# Designing a nanobody against a DUF86 domain-containing protein

The target, a DUF86 domain-containing protein from Nitrobacteraceae: MPGRDRHCRTARSGRCRPHPDGSCAVAVSRRSVLDWLNDIIAWGERLEGHLAGVSYEGFLNDPKTQDAAAKCAEAIGVAANELAKLDPTLEARFPELQLGLAYRARNKLSHGYYMVEQQIVWTTVTISIPQTVAAARRAKYLF

The starting nanobody: QVQLVESGGGLVQPGRSLRLSCAASGYISDDSLMAWYRQAPGKQRELVASIISAGSAHYADSVKGRFTISRDNGKNTVYLQMNSLKPEDTAVYYCNVILHDYWGQGTQVTVSS

The two are predicted to dock like this:
Amino acid sequence: MPGRDRHCRTARSGRCRPHPDGSCAVAVSRRSVLDWLNDIIAWGERLEGHLAGVSYEGFLNDPKTQDAAAKCAEAIGVAANELAKLDPTLEARFPELQLGLAYRARNKLSHGYYMVEQQIVWTTVTISIPQTVAAARRAKYLF
Amino acid sequence: QVQLVESGGGLVQPGRSLRLSCAASGYISDDSLMAWYRQAPGKQRELVASIISAGSAHYADSVKGRFTISRDNGKNTVYLQMNSLKPEDTAVYYCNVILHDYWGQGTQVTVSS
Repeated sequence: MPGRDRHCRTARSGRCRPHPDGSCAVAVSRRSVLDWLNDIIAWGERLEGHLAGVSYEGFLNDPKTQDAAAKCAEAIGVAANELAKLDPTLEARFPELQLGLAYRARNKLSHGYYMVEQQIVWTTVTISIPQTVAAARRAKYLF
Repeated sequence: QVQLVESGGGLVQPGRSLRLSCAASGYISDDSLMAWYRQAPGKQRELVASIISAGSAHYADSVKGRFTISRDNGKNTVYLQMNSLKPEDTAVYYCNVILHDYWGQGTQVTVSS
């Protein structure tokens, strides 16, 4: 049987966690600065897709698009926090990354922040997040 | 908890200038984005300009080239220099730290002959 019998008993990380396919999780390699930058960029591109052709007024009246945008911003905020922990000097070198702001945005959105004013969400996802994504693309050239 | 106080509004003729100030009391993190919004009668509040602590700024297309946002991190203050004012700039102007849930009373700007 894949993973459960052999890998769990020999894994250095201790107990196995089964995956939905019945395999056993082993310790995964740590993600690099480049990996987290690529995640920010990929989620940012998905956000751009969700917002394509969407006007400000349209966004304010469209809960589906609001939810999709919020999800992308949350994912970017997670990656931003991990990146800031991995390289604490990176934001000083690339201030438009705004890693702390992206993480605070994720925290607000993920905590059931009741009906976050969608004008502020719009500013976040059309101004702040794109600046972070563009800065992530620039920072990527150093790695 | 942050309190925001806008000032500097008034009644001016088209083509004149105004400088708005926003004083923030309380803690504002170094990674904040501060912004000016405006709300004209019968319209939704809209972003006018924003600035990060490092000084990079963004402007709405309708004000680009006429308005300048600036920030004094040591005083927790953001400014909006509004030149070449037009009647369509008439609105209540609010400042905000992005993701902050409070709005102040704003400052009225009226551009009229």

The site was largely helical, including the target's nonpolar Leu101, Ile120 and Ile127 and its basic Arg104 and Lys108. All three binder CDRs and several framework residues contacted the target. Numbering is sequential along each chain, with no antibody scheme.

Every structure and outcome here was computed, and none was measured. Each round mutated the parent sequence, meaning the best binder up to that point.

## The loops facing the target's Arg104 and Lys108

Round 1 put valine in place of His58 and threonine in place of Ile98, giving a binder predicted to be looser than the parent sequence. His58 had rested on the target's Ile127, and Ile98 on its Leu101 and Thr123. Smaller side chains may have covered these less well, but no reliable pose emerged to show it.

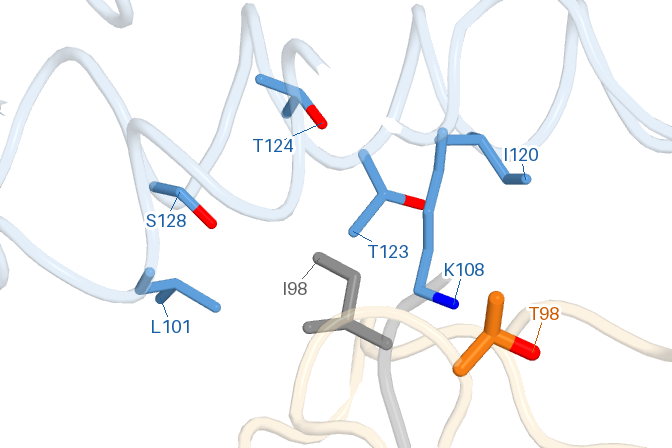
Threonine in place of Ile98 near target Leu101 and Thr123, with the old side chain gray, the new one orange and target residues blue. Here and below, any dashes link polar atoms that lie close in one sampled model; only those that persist from model to model count as bonds in the text.

In round 2, the variant with glutamate in place of Leu99 lost heavily on predicted affinity. This CDR3 leucine had lain against the target's Ala105 and Lys108. The new pose was uncertain, but the spot seemingly preferred a nonpolar group despite the nearby positive charge.

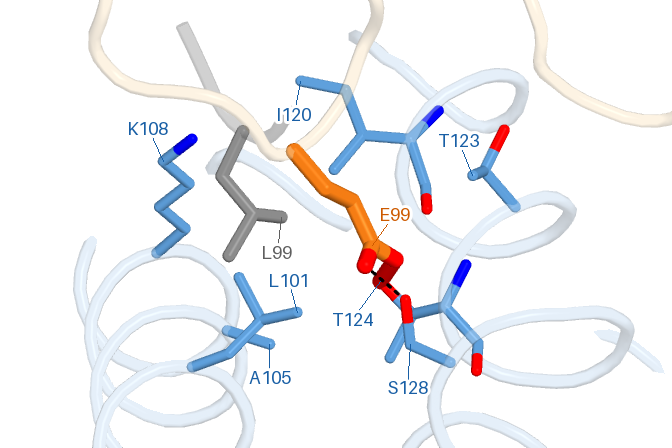
Glutamate in place of Leu99, near target Ala105 and Lys108.

When round 3 introduced valine in place of Asp101, modelled binding declined sharply. The mutation removed a CDR3 salt bridge to the target's Lys108. Without a trustworthy pose, that loss could not be separated from a poor fit of valine in the loop.

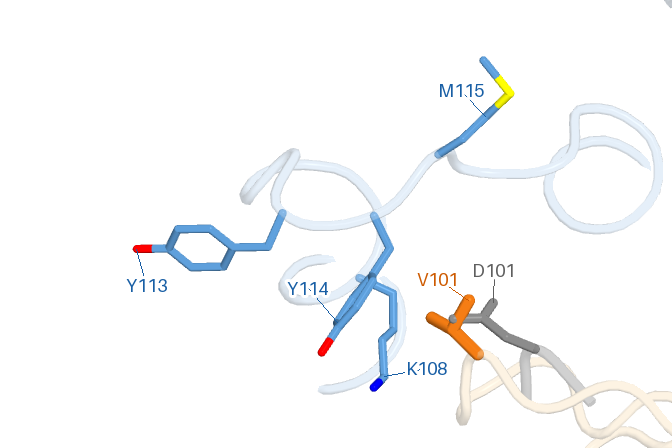
Valine in place of Asp101, near target Lys108 and Tyr113.

After round 4, with glutamate in place of Asp31 and glycine in place of Ala54, computed affinity stood below the parent's. Asp31 in CDR1 had formed a salt bridge with target Arg104 and a hydrogen bond to the backbone of target Leu101, while Ala54 had touched target Pro95. A longer acid might have disturbed that geometry, though the pose was unresolved.

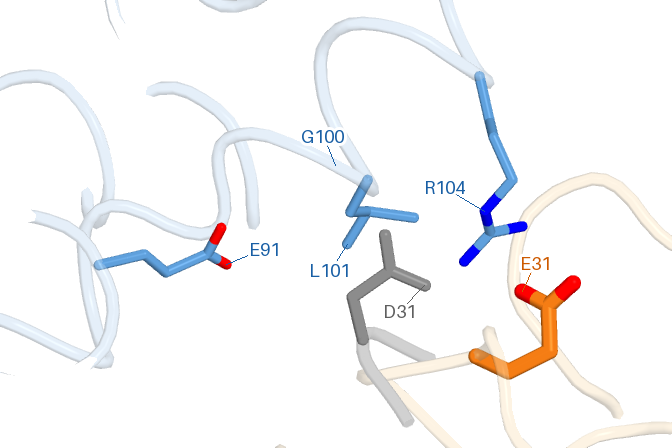
Glutamate in place of Asp31, overlaid on the parent's pose near target Leu101 and Arg104.

The round 5 variant, with asparagine in place of Asp31 and leucine in place of Ile52, looked like a far worse binder in the predictions. Asparagine lacked the charge for the salt bridge, and leucine reshaped a side chain that had met the target's Glu96 and Gln98. No dependable pose showed which mattered.

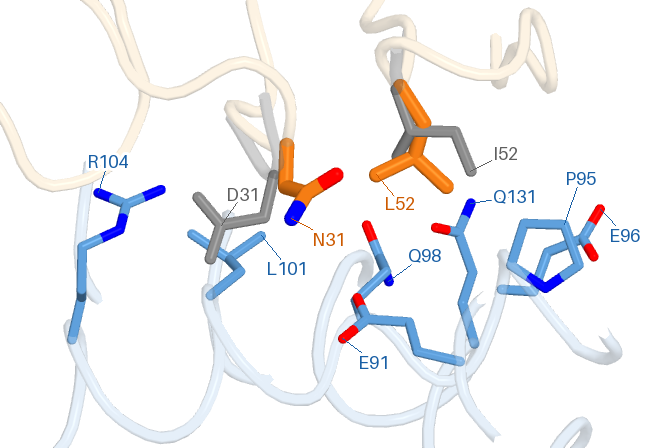
Asparagine in place of Asp31 and leucine in place of Ile52, overlaid on the parent's pose near target Gln98 and Arg104.

Round 6 put proline in place of Ser29 and phenylalanine in place of Leu99, and the prediction was a tighter binder. Pro29 exchanged a hydrogen bond to target Arg104 for packing. Phe99 still met the target's Ala105 and Lys108 and also reached Val116, Ile120 and Thr124. That broader coverage plausibly helped, although neither mutation was isolated. Both were kept.

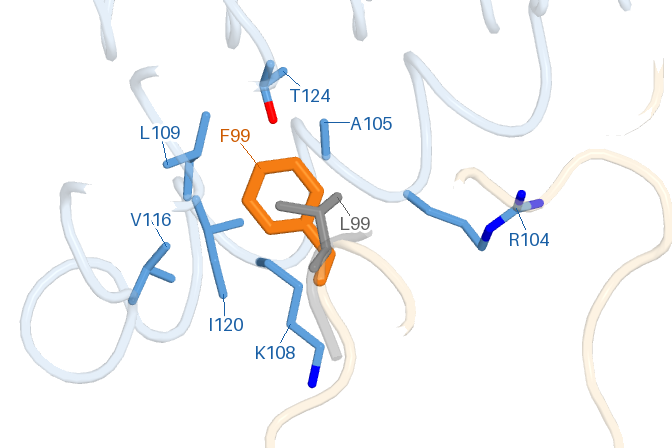
Phenylalanine in place of Leu99, among target Ala105, Lys108, Val116 and Ile120.

Against this new parent, round 7's variant with phenylalanine in place of Leu33 and tyrosine in place of Phe99 lost on predicted affinity. Phe33 added contacts with target Thr123 and Ser128, and Tyr99 hydrogen-bonded to target Thr124, while Pro29 slipped off target Arg104. The contacts did not clearly explain the decline.

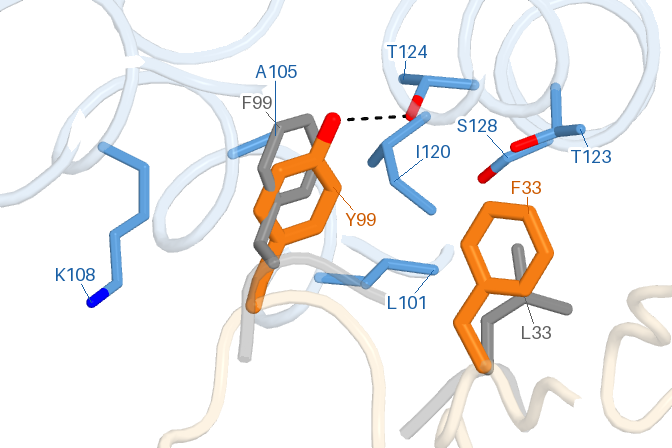
Phenylalanine in place of Leu33 and tyrosine in place of Phe99, near target Leu101 and Thr124.

When round 8 introduced alanine in place of Pro29, modelled binding improved, and the mutation was carried forward. Alanine only grazed target Arg104, but the binder's framework Tyr37 gained packing against target Ile120. The benefit may therefore have been indirect.

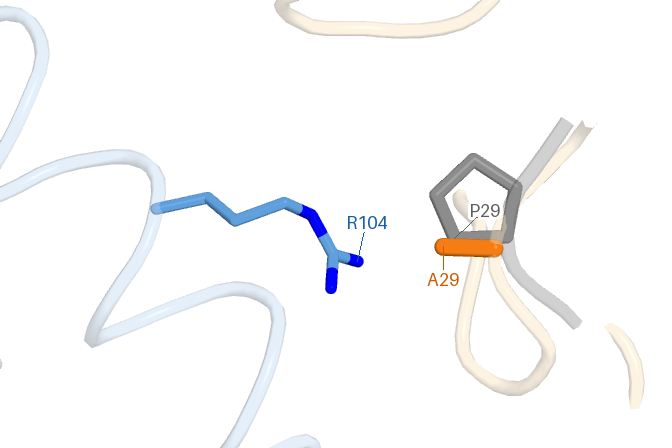
Alanine in place of Pro29, beside target Arg104.

## CDR2 and the target's Gln98 and Gln131

With aspartate in place of Ala54 in round 9, computed affinity stood far below the parent's. Where alanine had touched target Pro95, aspartate hydrogen-bonded to target Gln131 but sat close to target Glu96. Repulsion between the acids probably outweighed the new bond, and the binder's Leu33, Tyr37 and Gln44 also lost packing.

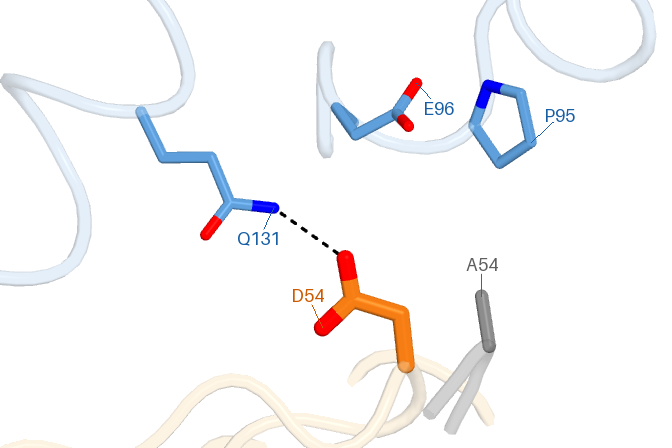
Aspartate in place of Ala54, near target Pro95, Glu96 and Gln131.

The round 10 variant, with phenylalanine in place of Ile52, looked like a better binder in the model and became the parent sequence. Isoleucine had met the target's Glu96 and Gln98, whereas the ring spanned its Gln98, Leu101, Ile127, Ser128 and Gln131. Covering this wider, partly nonpolar surface apparently outweighed losses elsewhere, including the hydrogen bond from binder Ser56 to target Glu96.

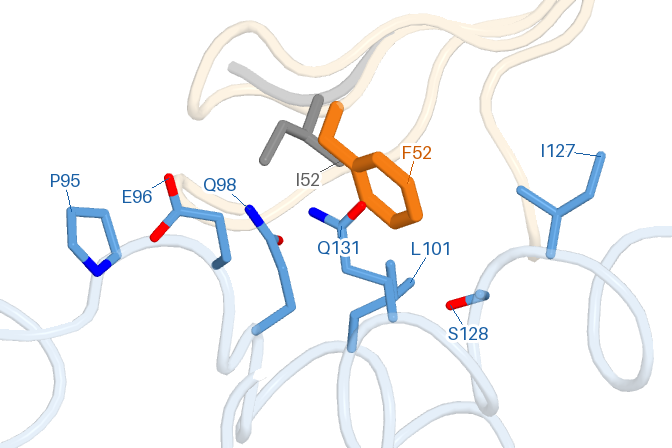
Phenylalanine in place of Ile52, among target Gln98, Leu101, Ile127 and Gln131.

Round 11 put leucine in place of Phe52, yielding a binder expected to be looser. Leucine retained only the target's Gln98 and Gln131, suggesting that the ring's reach to the nonpolar residues had mattered.

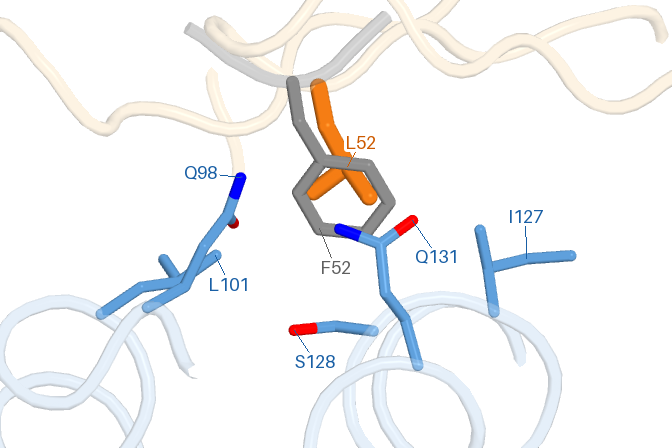
Leucine in place of Phe52, near target Gln98, Ile127 and Gln131.

In round 12, the variant with glutamine in place of Phe52 lost to the parent by a wide margin on predicted affinity. It hydrogen-bonded to the target's Gln98 and Gln131 but gave up Leu101, Ile127 and Ser128. Polar bonds seemed a poor substitute for that packing.

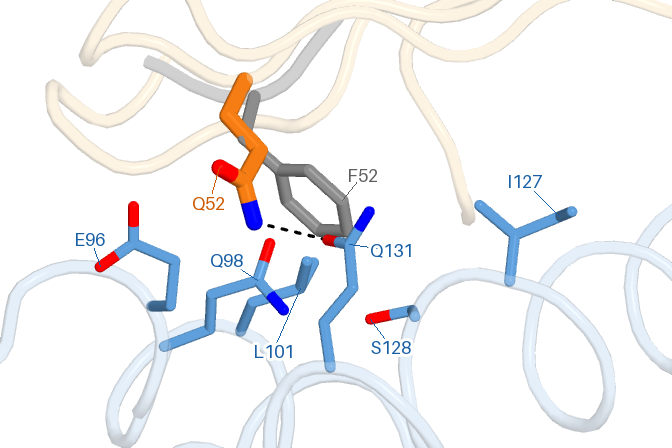
Glutamine in place of Phe52, near target Gln98 and Gln131.

## Across the target's helical face

When round 13 introduced isoleucine in place of Leu33, modelled binding fell steeply. This CDR1 leucine had only brushed the target, whereas isoleucine pressed against its Leu101 and Ser128. However, the binder's Asp31 lost backbone-mediated hydrogen bonds with target Gly100 and Arg104, so branching near the main chain may have displaced the loop.

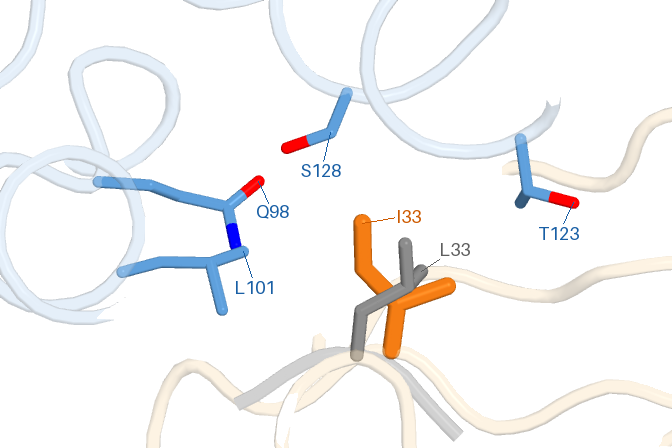
Isoleucine in place of Leu33, near target Leu101 and Ser128.

After round 14, with proline in place of Ala29 and serine in place of Asp101, computed affinity stood above the parent's, and both mutations stayed. Pro29 again leaned on target Arg104. Ser101 gave up the salt bridge to target Lys108 and made no lasting contact, but binder His100 gained packing and a hydrogen bond with target Arg104. Since alanine had earlier beaten proline, the gain may have come from serine or from the combination.

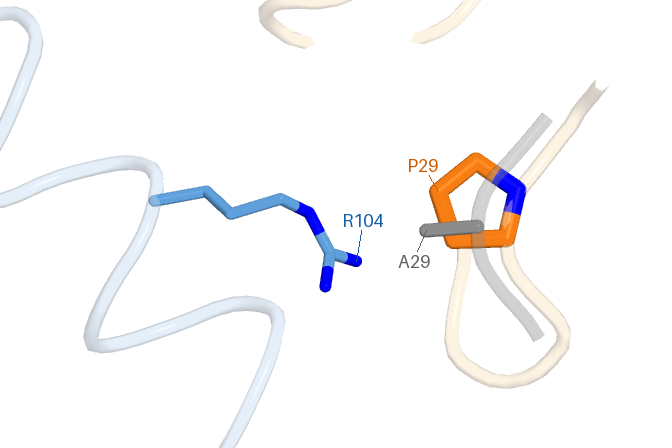
Proline in place of Ala29, beside target Arg104.

The round 15 variant, with phenylalanine in place of His58 and glycine in place of Asn96, looked like a much worse binder in the predictions. His58 had contacted target Ile127, while Asn96 had scarcely reached target Ile120. The larger ring might have crowded the interface, or glycine loosened the base of CDR3, but the pose was too uncertain to tell.

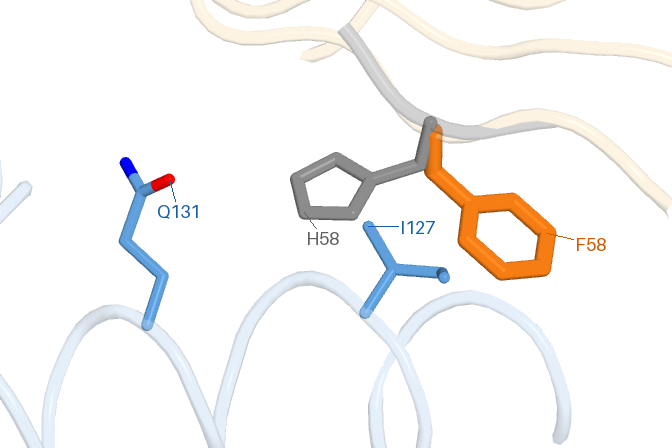
Phenylalanine in place of His58, overlaid on the parent's pose near target Ile127 and Gln131.

Round 16 put threonine in place of Ser50, leaving a binder predicted to be about on par with the parent sequence. The added methyl group in CDR2 firmed up a marginal contact with target Ile127, while binder Asp31 lost part of its network. These effects may have cancelled, and the mutation was not kept.

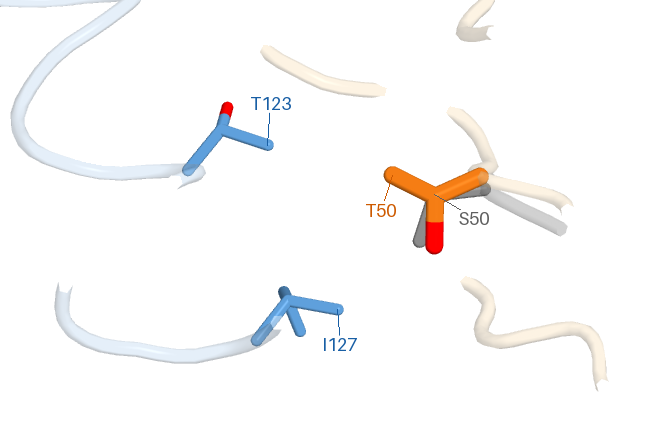
Threonine in place of Ser50, near target Thr123 and Ile127.

In round 17, the variant with alanine in place of Ser53 and isoleucine in place of Phe99 roughly tied on predicted affinity, so the parent stood. Binder position 53 had little target contact either way. Ile99 covered much the same patch as the ring, trading the target's Thr124 for Leu109, which suggested that aromaticity was dispensable here.

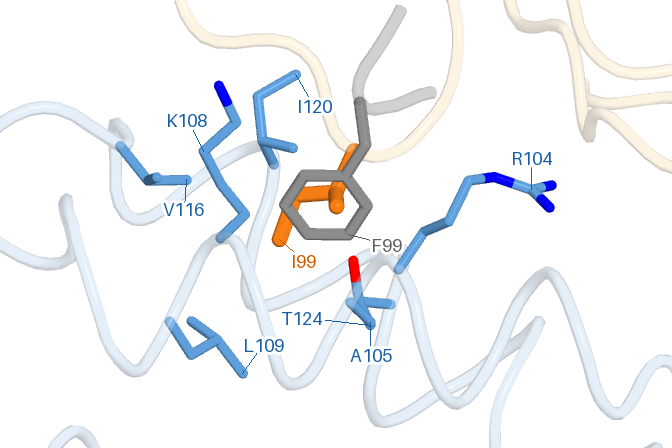
Isoleucine in place of Phe99, among target Ala105, Leu109, Val116 and Ile120.

When round 18 introduced proline in place of Leu33 and methionine in place of Phe52, modelled binding declined greatly. Pro33 settled against target Leu101, but Met52 held only the target's Ser128 and Gln131, and binder Asp31 lost its hydrogen bonds to the target backbone. Reduced packing and a distorted CDR1 could both have contributed.

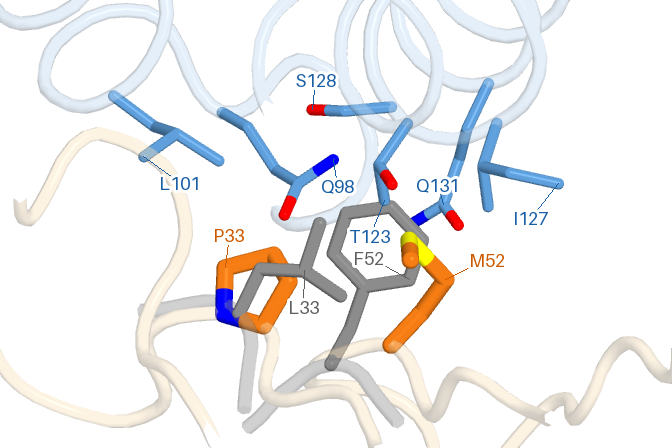
Proline in place of Leu33 and methionine in place of Phe52, near target Leu101, Ser128 and Gln131.

## The interface as a whole

The best design came from round 14: QVQLVESGGGLVQPGRSLRLSCAASGYIPDDSLMAWYRQAPGKQRELVASIFSAGSAHYADSVKGRFTISRDNGKNTVYLQMNSLKPEDTAVYYCNVIFHSYWGQGTQVTVSS

It carried Pro29, Phe52, Phe99 and Ser101, had a confidently modelled interface, and was predicted to bind far better than the starting nanobody.

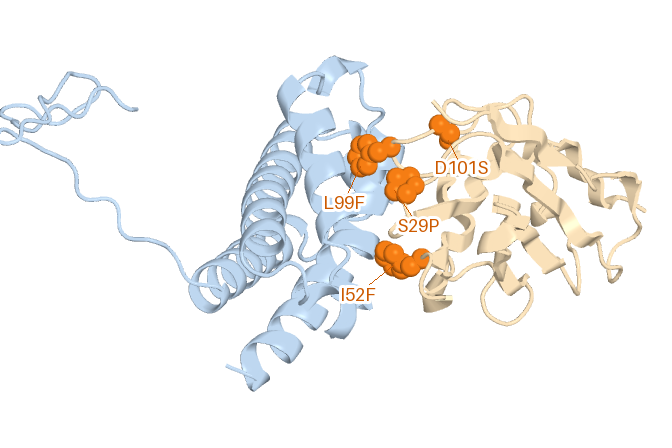
The final complex, with the target pale blue, the binder pale orange and side chains that differ from the start as orange spheres.

The predictions favored two hydrophobic anchors on the binder. Position 52 did best with phenylalanine, reaching the target's Leu101 and Ile127. Position 99 suited a bulky nonpolar residue, phenylalanine or apparently isoleucine, against the target's Ala105, Val116 and Ile120. Around these, the best design engaged target Arg104 through Asp31 and His100, kept His58 on target Ile127, and retained framework contacts through Tyr37, Arg45 and Trp103. The salt bridge to target Lys108 was dispensable, although valine at binder position 101 fared badly.

On the binder, the predictions disfavored acids at 54 and 99, leucine or glutamine instead of the ring at 52, and every variant that replaced Asp31 or Leu33, though most of those carried a second mutation.